Designing a minibinder against a pyridoxamine 5'-phosphate oxidase family protein

This site asks a binder to cover exposed aromatic rings while also satisfying the charges among them. The target is a pyridoxamine 5'-phosphate oxidase family protein from Gemmatimonadota, and the surface in question sets tryptophans and a tyrosine beside arginines and glutamates. All structures and effects on binding here are a prediction model's estimates, not measurements.

Target sequence: MGRKHRVEIRELDRPEIEQILARNHLGRIAFSFRDRVDIEPISYVYADGWIYGRTSEGEKLSVIGRNWWVAFEVDEVDGPFDWRSAVAHGGFYRVEPLASPQERESWERSVAMLRTVLPETFTPEDPVPFRNVVFRIRVEHVHGRAATSGAPSARRGAGPG

Starting binder, 74 residues: MKFDFKKAKLVYYLKISEDSELYVYKDKDGKYAVLFAYYDGGIKYYSVDENLDEEDVDYLVKKAEKIKKFLESQ

Predicted complex (target, then binder):
């Protein structure tokens, strides 16, 4: 049994990348400061060039705030040769509802966005009330790739199908 | 202790992209603050990092300049 098909890798366009971001709600945020590099899972919502999320106070939030520029990745995997991945780069901004009326309004809009996926967000039924810090990532740059299992080359005597 | 912008001078500015800017302030005590400004719907927001030393500022400025060049090359 020889090779039946090949793996094709292609670059995704902006609309395809935005669709991957929009239909998923778990990704990975990557950040660095000097010698430290870290990656953490983040529940999120994507809309109109913004990634909305929530996290808790802690050491990683302090590192991200110092550095501001982050990467964010989401993938969809159907198999080792059938997947797609979207990467976004941009600025990470903590939303501070007590800092100004504009920040409070931004916080309310961000919470409304998060509630499209988890309506219990910041209600008494919130399953993760300890994630009390709201943030947004402004998406400045994206790239994405997809792998698919292709059909065998016609010159290699493809089977009956 | 919060950084006092009333007693500080703007010592560096960089427009990173259409939607983001970096400001660096230095106070009379030689302490720095870095502001990342960003736009959403025509409204300007700020994210502030305070009480930075000169080495931290140099790192952030050089990083922001590289990011600007990267974005311009796209």
């Amino acid at each position: 049994m020889g090779r039946k098909h090949r793996v094709e890798i292609r670059e995704l366009d902006r609309p395809e990348i935005e669709q991957i971001l929009a239909r998923n709600h778990l990704g990975r945020i990557a950040f660095s400061f000097r010698d430290r590099v870290d990656i953490e899972p983040i529940s999120y919502v994507y809309a109109d060039g913004w990634i909305y999320g929530r996290t808790s106070e802690g050491e990683k939030l302090s590192v991200i705030g110092r550095n501001w520029w982050v990467a964010f990745e989401v993938d969809e995997v159907d198999g080792p040769f059938d997947w797609r991945s979207a990467v976004a780069h941009g600025g990470f901004y903590r939303v501070e509802p007590l800092a100004s009326p504009q920040e409070r309004e931004s916080w309310e809009r961000s919470v409304a966005m998060l509630r499209t996926v988890l309506p219990e967000t910041f209600t008494p039924e919130d399953p993760v009330p300890f994630r009390n810090v709201v943030f947004r990532i402004r998406v400045e740059h994206v790239h994405g790739r997809a792998a698919t299992s292709g059909a065998p080359s016609a010159r290699r005597g493809a089977g009956p199908g | 202790m919060k950084f006092d912008f009333k007693k500080a001078k703007l010592v560096y500015y960089l427009k990173i992209s259409e939607d983001s800017e970096l400001y660096v302030y230095k106070d009379k005590d030689g302490k720095y603050a870095v502001l990342f400004a960003y736009y959403d719907g025509g409204i300007k927001y700020y994210s502030v990092d305070e009480n930075l030393d000169e080495e931290d500022v140099d790192y952030l400025v050089k990083k922001a300049e590289k990011i600007k060049k990267f974005l311009e090359s796209q």

The binder meets the target with a four-stranded sheet and a helix. Each mutant is built on the current lead, initially the starting binder, and compared with it. Replacements are always in the binder.

D19Y+K63N changes a loop aspartate that pairs with target R138 but lies near the like charge of E140, and a helix lysine that hydrogen-bonds to and rests against target N67. The mutant scores above the start and becomes the current lead. Y19 hydrogen-bonds to R138 and packs against both R138 and E140, while N63 keeps the bond to N67. Trading repulsion for ring contact plausibly helps, though either replacement could be responsible.

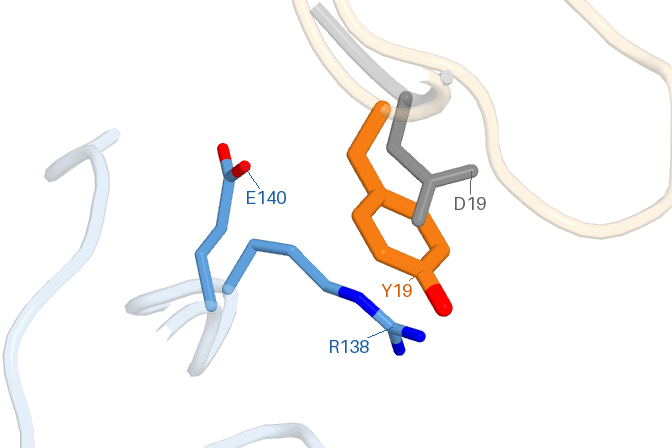
D19Y beside target R138 and E140, with the old side chain gray, the new one orange and target residues blue. Throughout, dashed lines are the polar contacts of just the one model drawn; a bond that most other predictions lack is treated as absent in the text.

Y19R+F36M+Y45H replaces that tyrosine and two sheet aromatics, F36 on target W68 and Y45 on target Q102. The prediction is about level, so the lead stays. R19 pairs with E140 but sits near R138, M36 still covers W68, and H45 hydrogen-bonds to target Q102 and E103. Gains and losses may cancel.

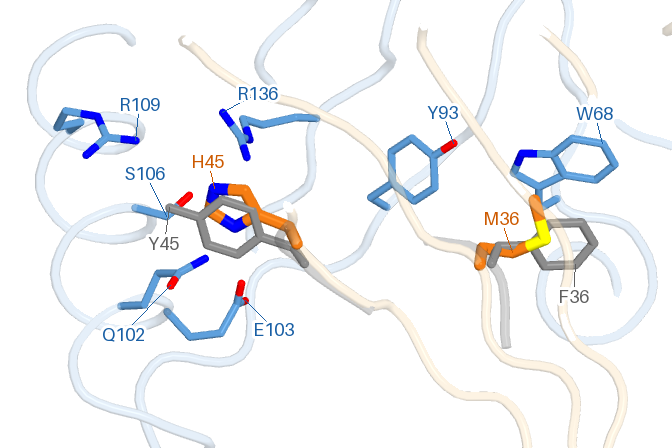
Y45H and F36M with target W68, Y93, Q102 and E103.

E55Q+Y59F+A64N alters the helix, where E55 forms a salt bridge with target R34, Y59 bonds to R34's backbone and packs on target F33, R34 and N67, and A64 grazes target W68. It comes out behind in the prediction. N64 gains a hydrogen bond to W68, but Q55 and F59 give up the polar links to R34, the likely cost.

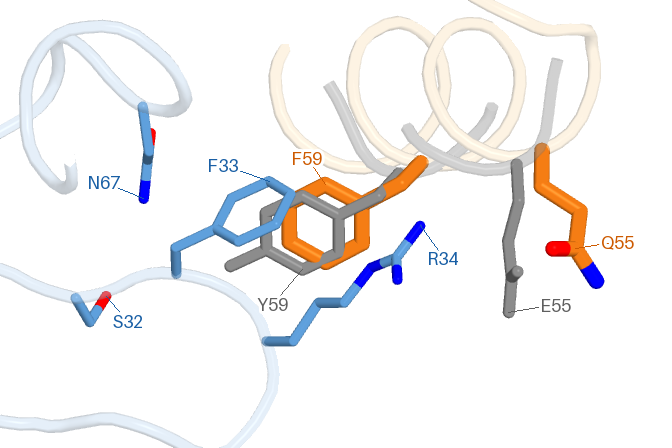
Y59F and E55Q near target F33, R34 and N67.

In Y38L+G42D, the sheet tyrosine lies on target W50 and Y93, and the loop glycine has no stable contact. This mutant scores above the lead and replaces it. L38 keeps both contacts and adds target G91 and R138, while D42 stays off the interface. Leucine may fit this patch more closely than a flat ring.

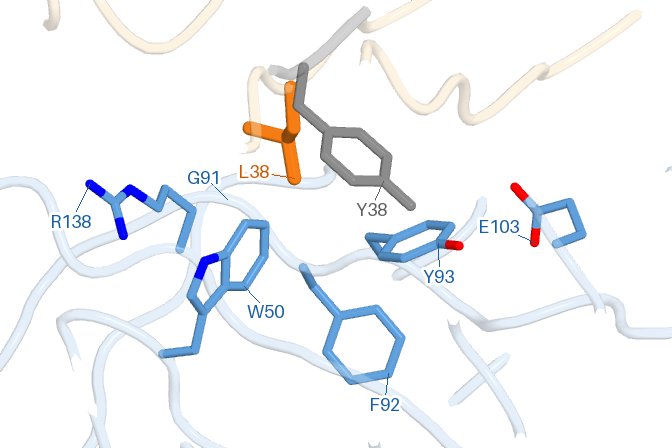
Y38L among target W50, G91, Y93 and R138.

L38Y+D49E+L60F restores that tyrosine and also changes D49, salt-bridged to target R66, and L60, packed on target F33 and N67. The result scores below the lead. Y38 misses G91 and R138, E49 trades the salt bridge for contact with target G65, and F60 moves onto R66. Any of these could explain the drop.

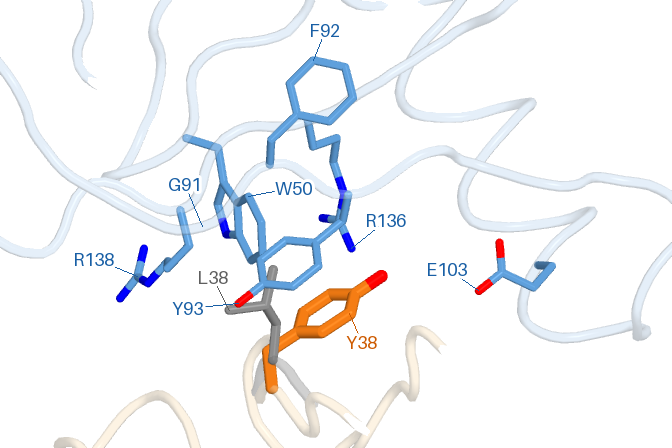
L38Y with target W50, G91, Y93 and R138.

I43V+K44P changes a strand isoleucine that only brushes target Q102 and R109, and a lysine with no lasting contact. It scores level with the lead and is not kept. Neither new residue engages the target, suggesting that these positions matter little to the interface.

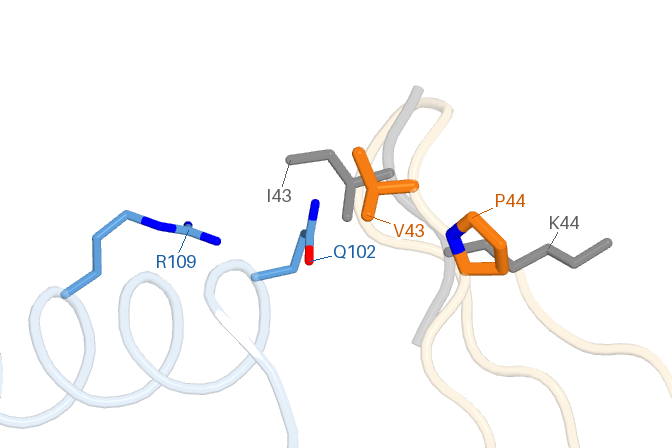
I43V and K44P near target Q102 and R109.

In L22F+D40E+L52G, the leucines rest on target W68 and R66 respectively, while D40 hydrogen-bonds to target W50 and pairs with target R109 and R136. The mutant comes out ahead in the prediction and becomes the current lead. F22 covers W68, and E40 keeps both salt bridges and packs on W50 without the hydrogen bond. G52 nearly lets go of R66, which gains a salt bridge with binder D56. A larger ring on W68 or a longer acid may help, but neither is tested alone.

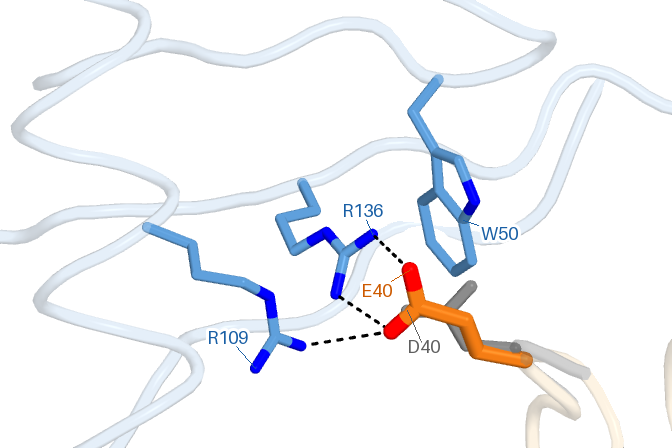
D40E with target W50, R109 and R136.

Y45K+F70M replaces Y45, now lying across target Y93, E103 and S106, and F70, which packs on target H141. It scores below the lead. K45 pairs with E103 and bonds to the backbone of target R94, and M70 touches target W69, H89 and H141. These additions apparently fail to offset losses, including S106 contact and binder Q74's hydrogen bond to H141.

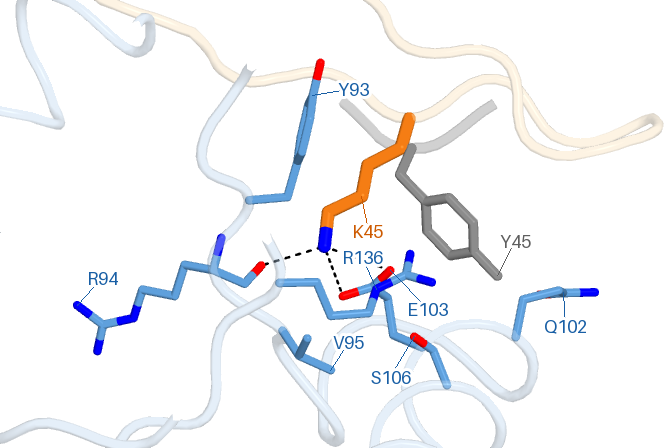
Y45K with target Y93, R94, E103 and S106.

Y59Q+A64P removes the ring lying on target F33 and R34 and replaces the alanine beside target W68. The prediction puts it far behind, with no reliable placement of the binder. Proline probably disrupts the helix, and losing the ring may add to the damage.

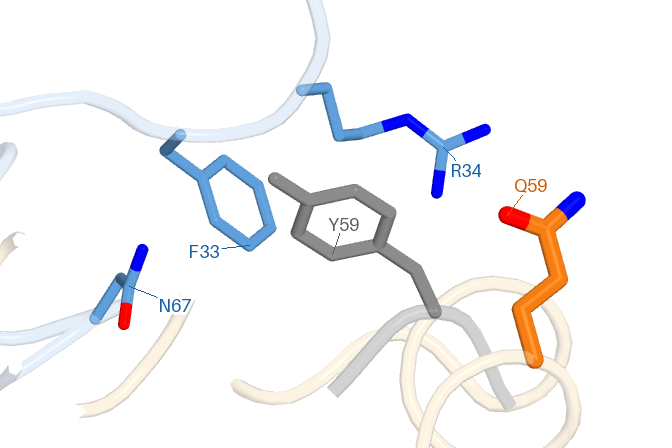
Y59Q laid onto the earlier design's pose, with target F33, R34 and N67.

F36I+E40D changes the phenylalanine on target W68 and G91 and shortens the acid between target R109 and R136. This scores far below the lead, and the model cannot dock it with confidence. Earlier leads carried D40, so suspicion falls on the branched isoleucine, or on the combination.

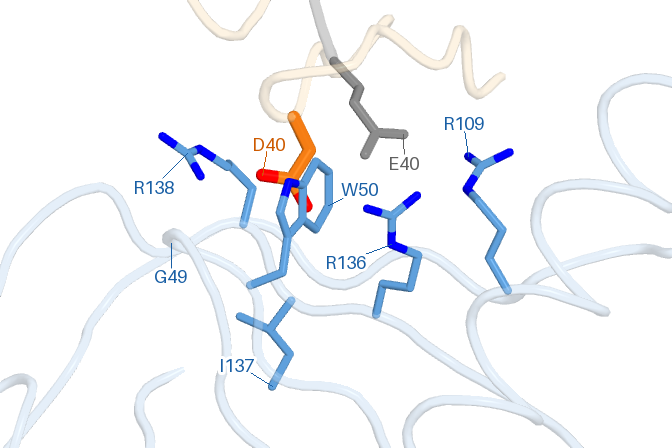
E40D laid onto the earlier design's pose, with target W50, R109 and R136.

Y19I+E55L puts aliphatic side chains in place of the tyrosine on target R138 and E140 and the glutamate on target R34. It comes out far behind in the prediction, without a dependable pose. Neither new side chain can hydrogen-bond, which presumably suits these charged partners poorly.

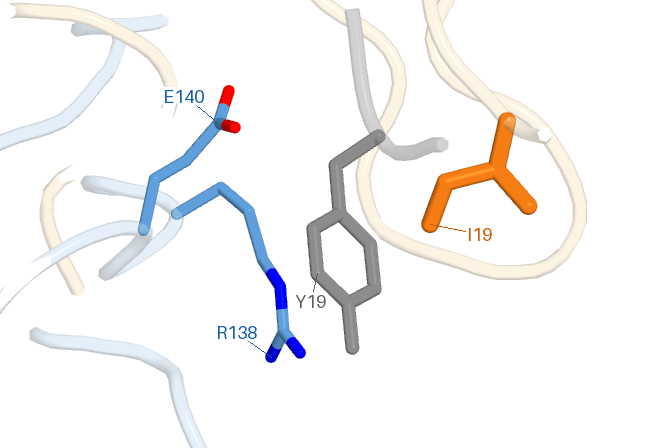
Y19I laid onto the earlier design's pose, with target R138 and E140.

Y45K+F70Y revisits the rings on target Y93, E103 and S106 and on target H141. The mutant scores far below the lead. Y70 adds a hydrogen bond to H141, but K45 touches only Y93. Since only position 70 differs from Y45K+F70M, tyrosine seems the poorer partner for K45, perhaps because the E103 salt bridge is absent here.

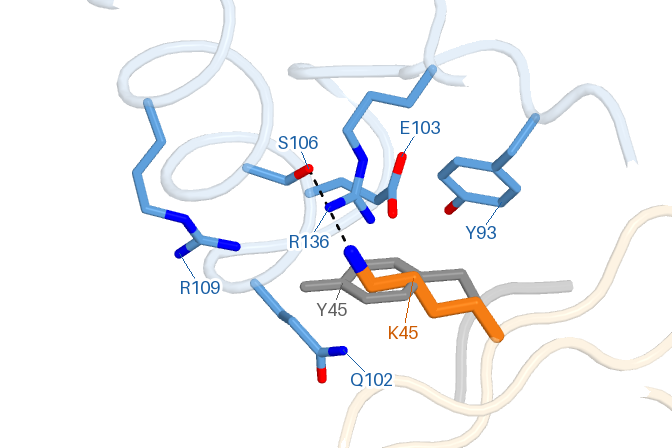
Y45K near target Y93, E103 and S106.

E55D+N63H+A64S changes the helix residues that pair with target R34, bond to target N67 and skim target W68. It falls far behind in the prediction. No trustworthy pose emerges, so contacts cannot say which replacement is to blame.

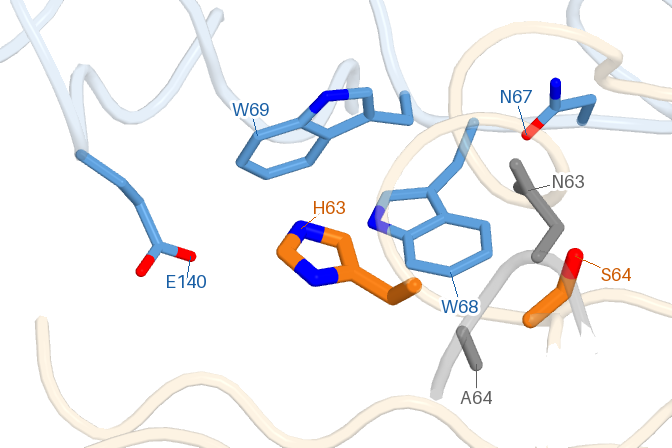
N63H and A64S laid onto the earlier design's pose, with target N67, W68 and W69.

E55H+L60A+F70E alters helix contacts with target R34, with F33 and N67, and with H141, respectively. This mutant scores far below the lead. The binder shifts and none of the new residues holds a steady contact, probably because too much of the helix's grip goes at once.

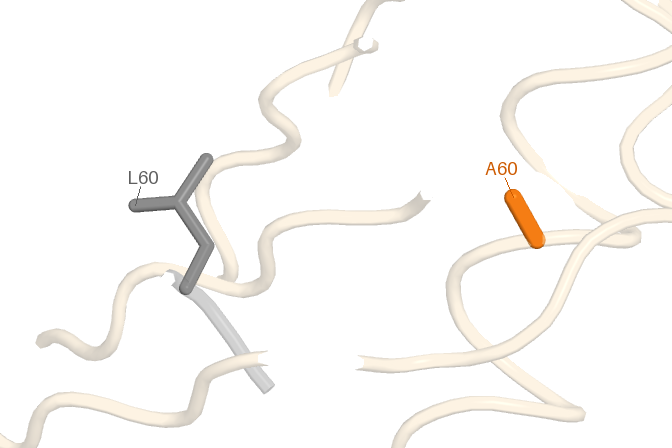
L60A, with the old binder laid onto the new pose and no target residue close enough to draw.

E55D+Y59R changes the acid and the ring that both hold target R34. It comes out behind in the prediction. D55 loses contact, apparently too short to reach, and R59 leaves target F33 and brings a positive charge next to R34.

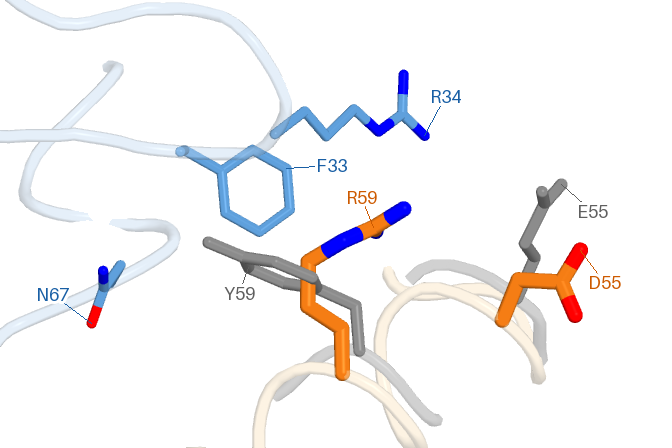
Y59R and E55D with target F33, R34 and N67.

Y46Q+F70S replaces a tyrosine that grazes target Y93 and the phenylalanine on target H141. The predicted result is essentially unchanged, and the lead stays. Q46 still only grazes Y93 and S70 has no steady contact, so the F70 ring appears dispensable.

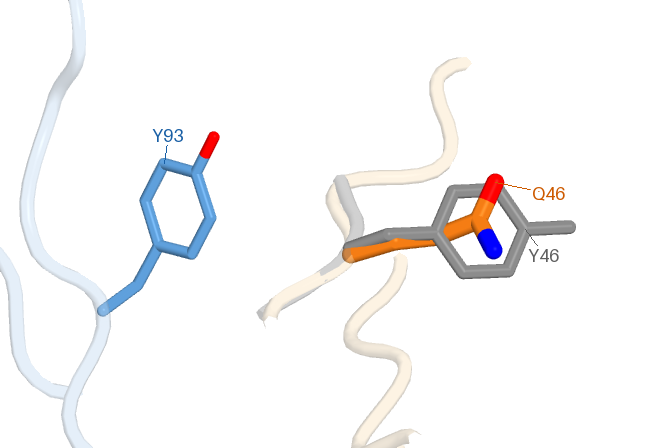
Y46Q near target Y93.

Y19D+E40L changes the tyrosine on target R138 and E140 and the glutamate bridging target R109 and R136. It scores far below the lead. D19 regains its salt bridge to R138 but lacks the ring's packing, and L40 keeps only target W50. Leaving two arginines without their acid is a likely cause.

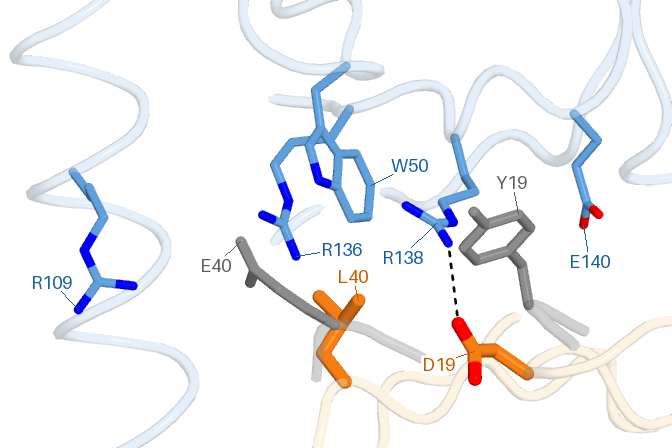
E40L and Y19D with target W50, R109, R136, R138 and E140.

The best design overall carries D19Y+L22F+Y38L+D40E+G42D+L52G+K63N. It scores far above the start, with a confidently predicted interface.

Final sequence: MKFDFKKAKLVYYLKISEYSEFYVYKDKDGKYAVLFALYEGDIKYYSVDENGDEEDVDYLVKNAEKIKKFLESQ

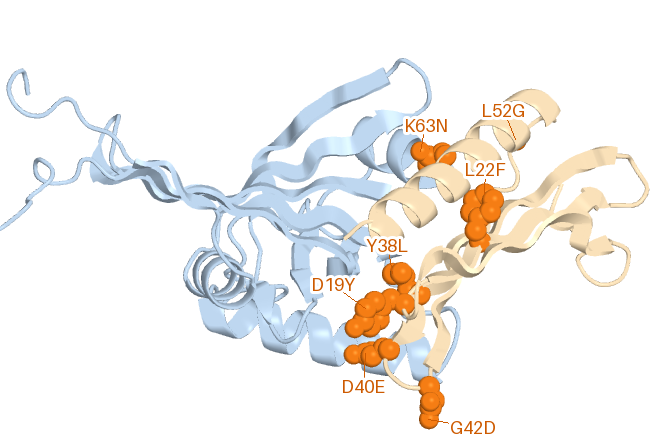
The final complex, with the target pale blue, the binder pale orange and side chains that differ from the start as orange spheres.

The predictions favor a binder that covers the target's rings and offers acids to its arginines, though every mutant combines replacements, so individual preferences are inferred. On the sheet, that means F22 and F36 over target W68, L38 against target W50 and G91, an acid at 40 for target R109 and R136, and Y45 over target Y93. In the loop, uncharged Y19 suits the opposite charges of target R138 and E140. Binder E55 and Y59 hold target R34, D49 and D56 pair with target R66, L60 packs on target F33, and N63 bonds to target N67.

Binder positions 43, 44 and 46 look tolerant, and 70 accepts serine. The predictions argue against shortening or neutralizing E55, removing the charge at 40, losing Y59, putting lysine at 45 or placing proline in the helix.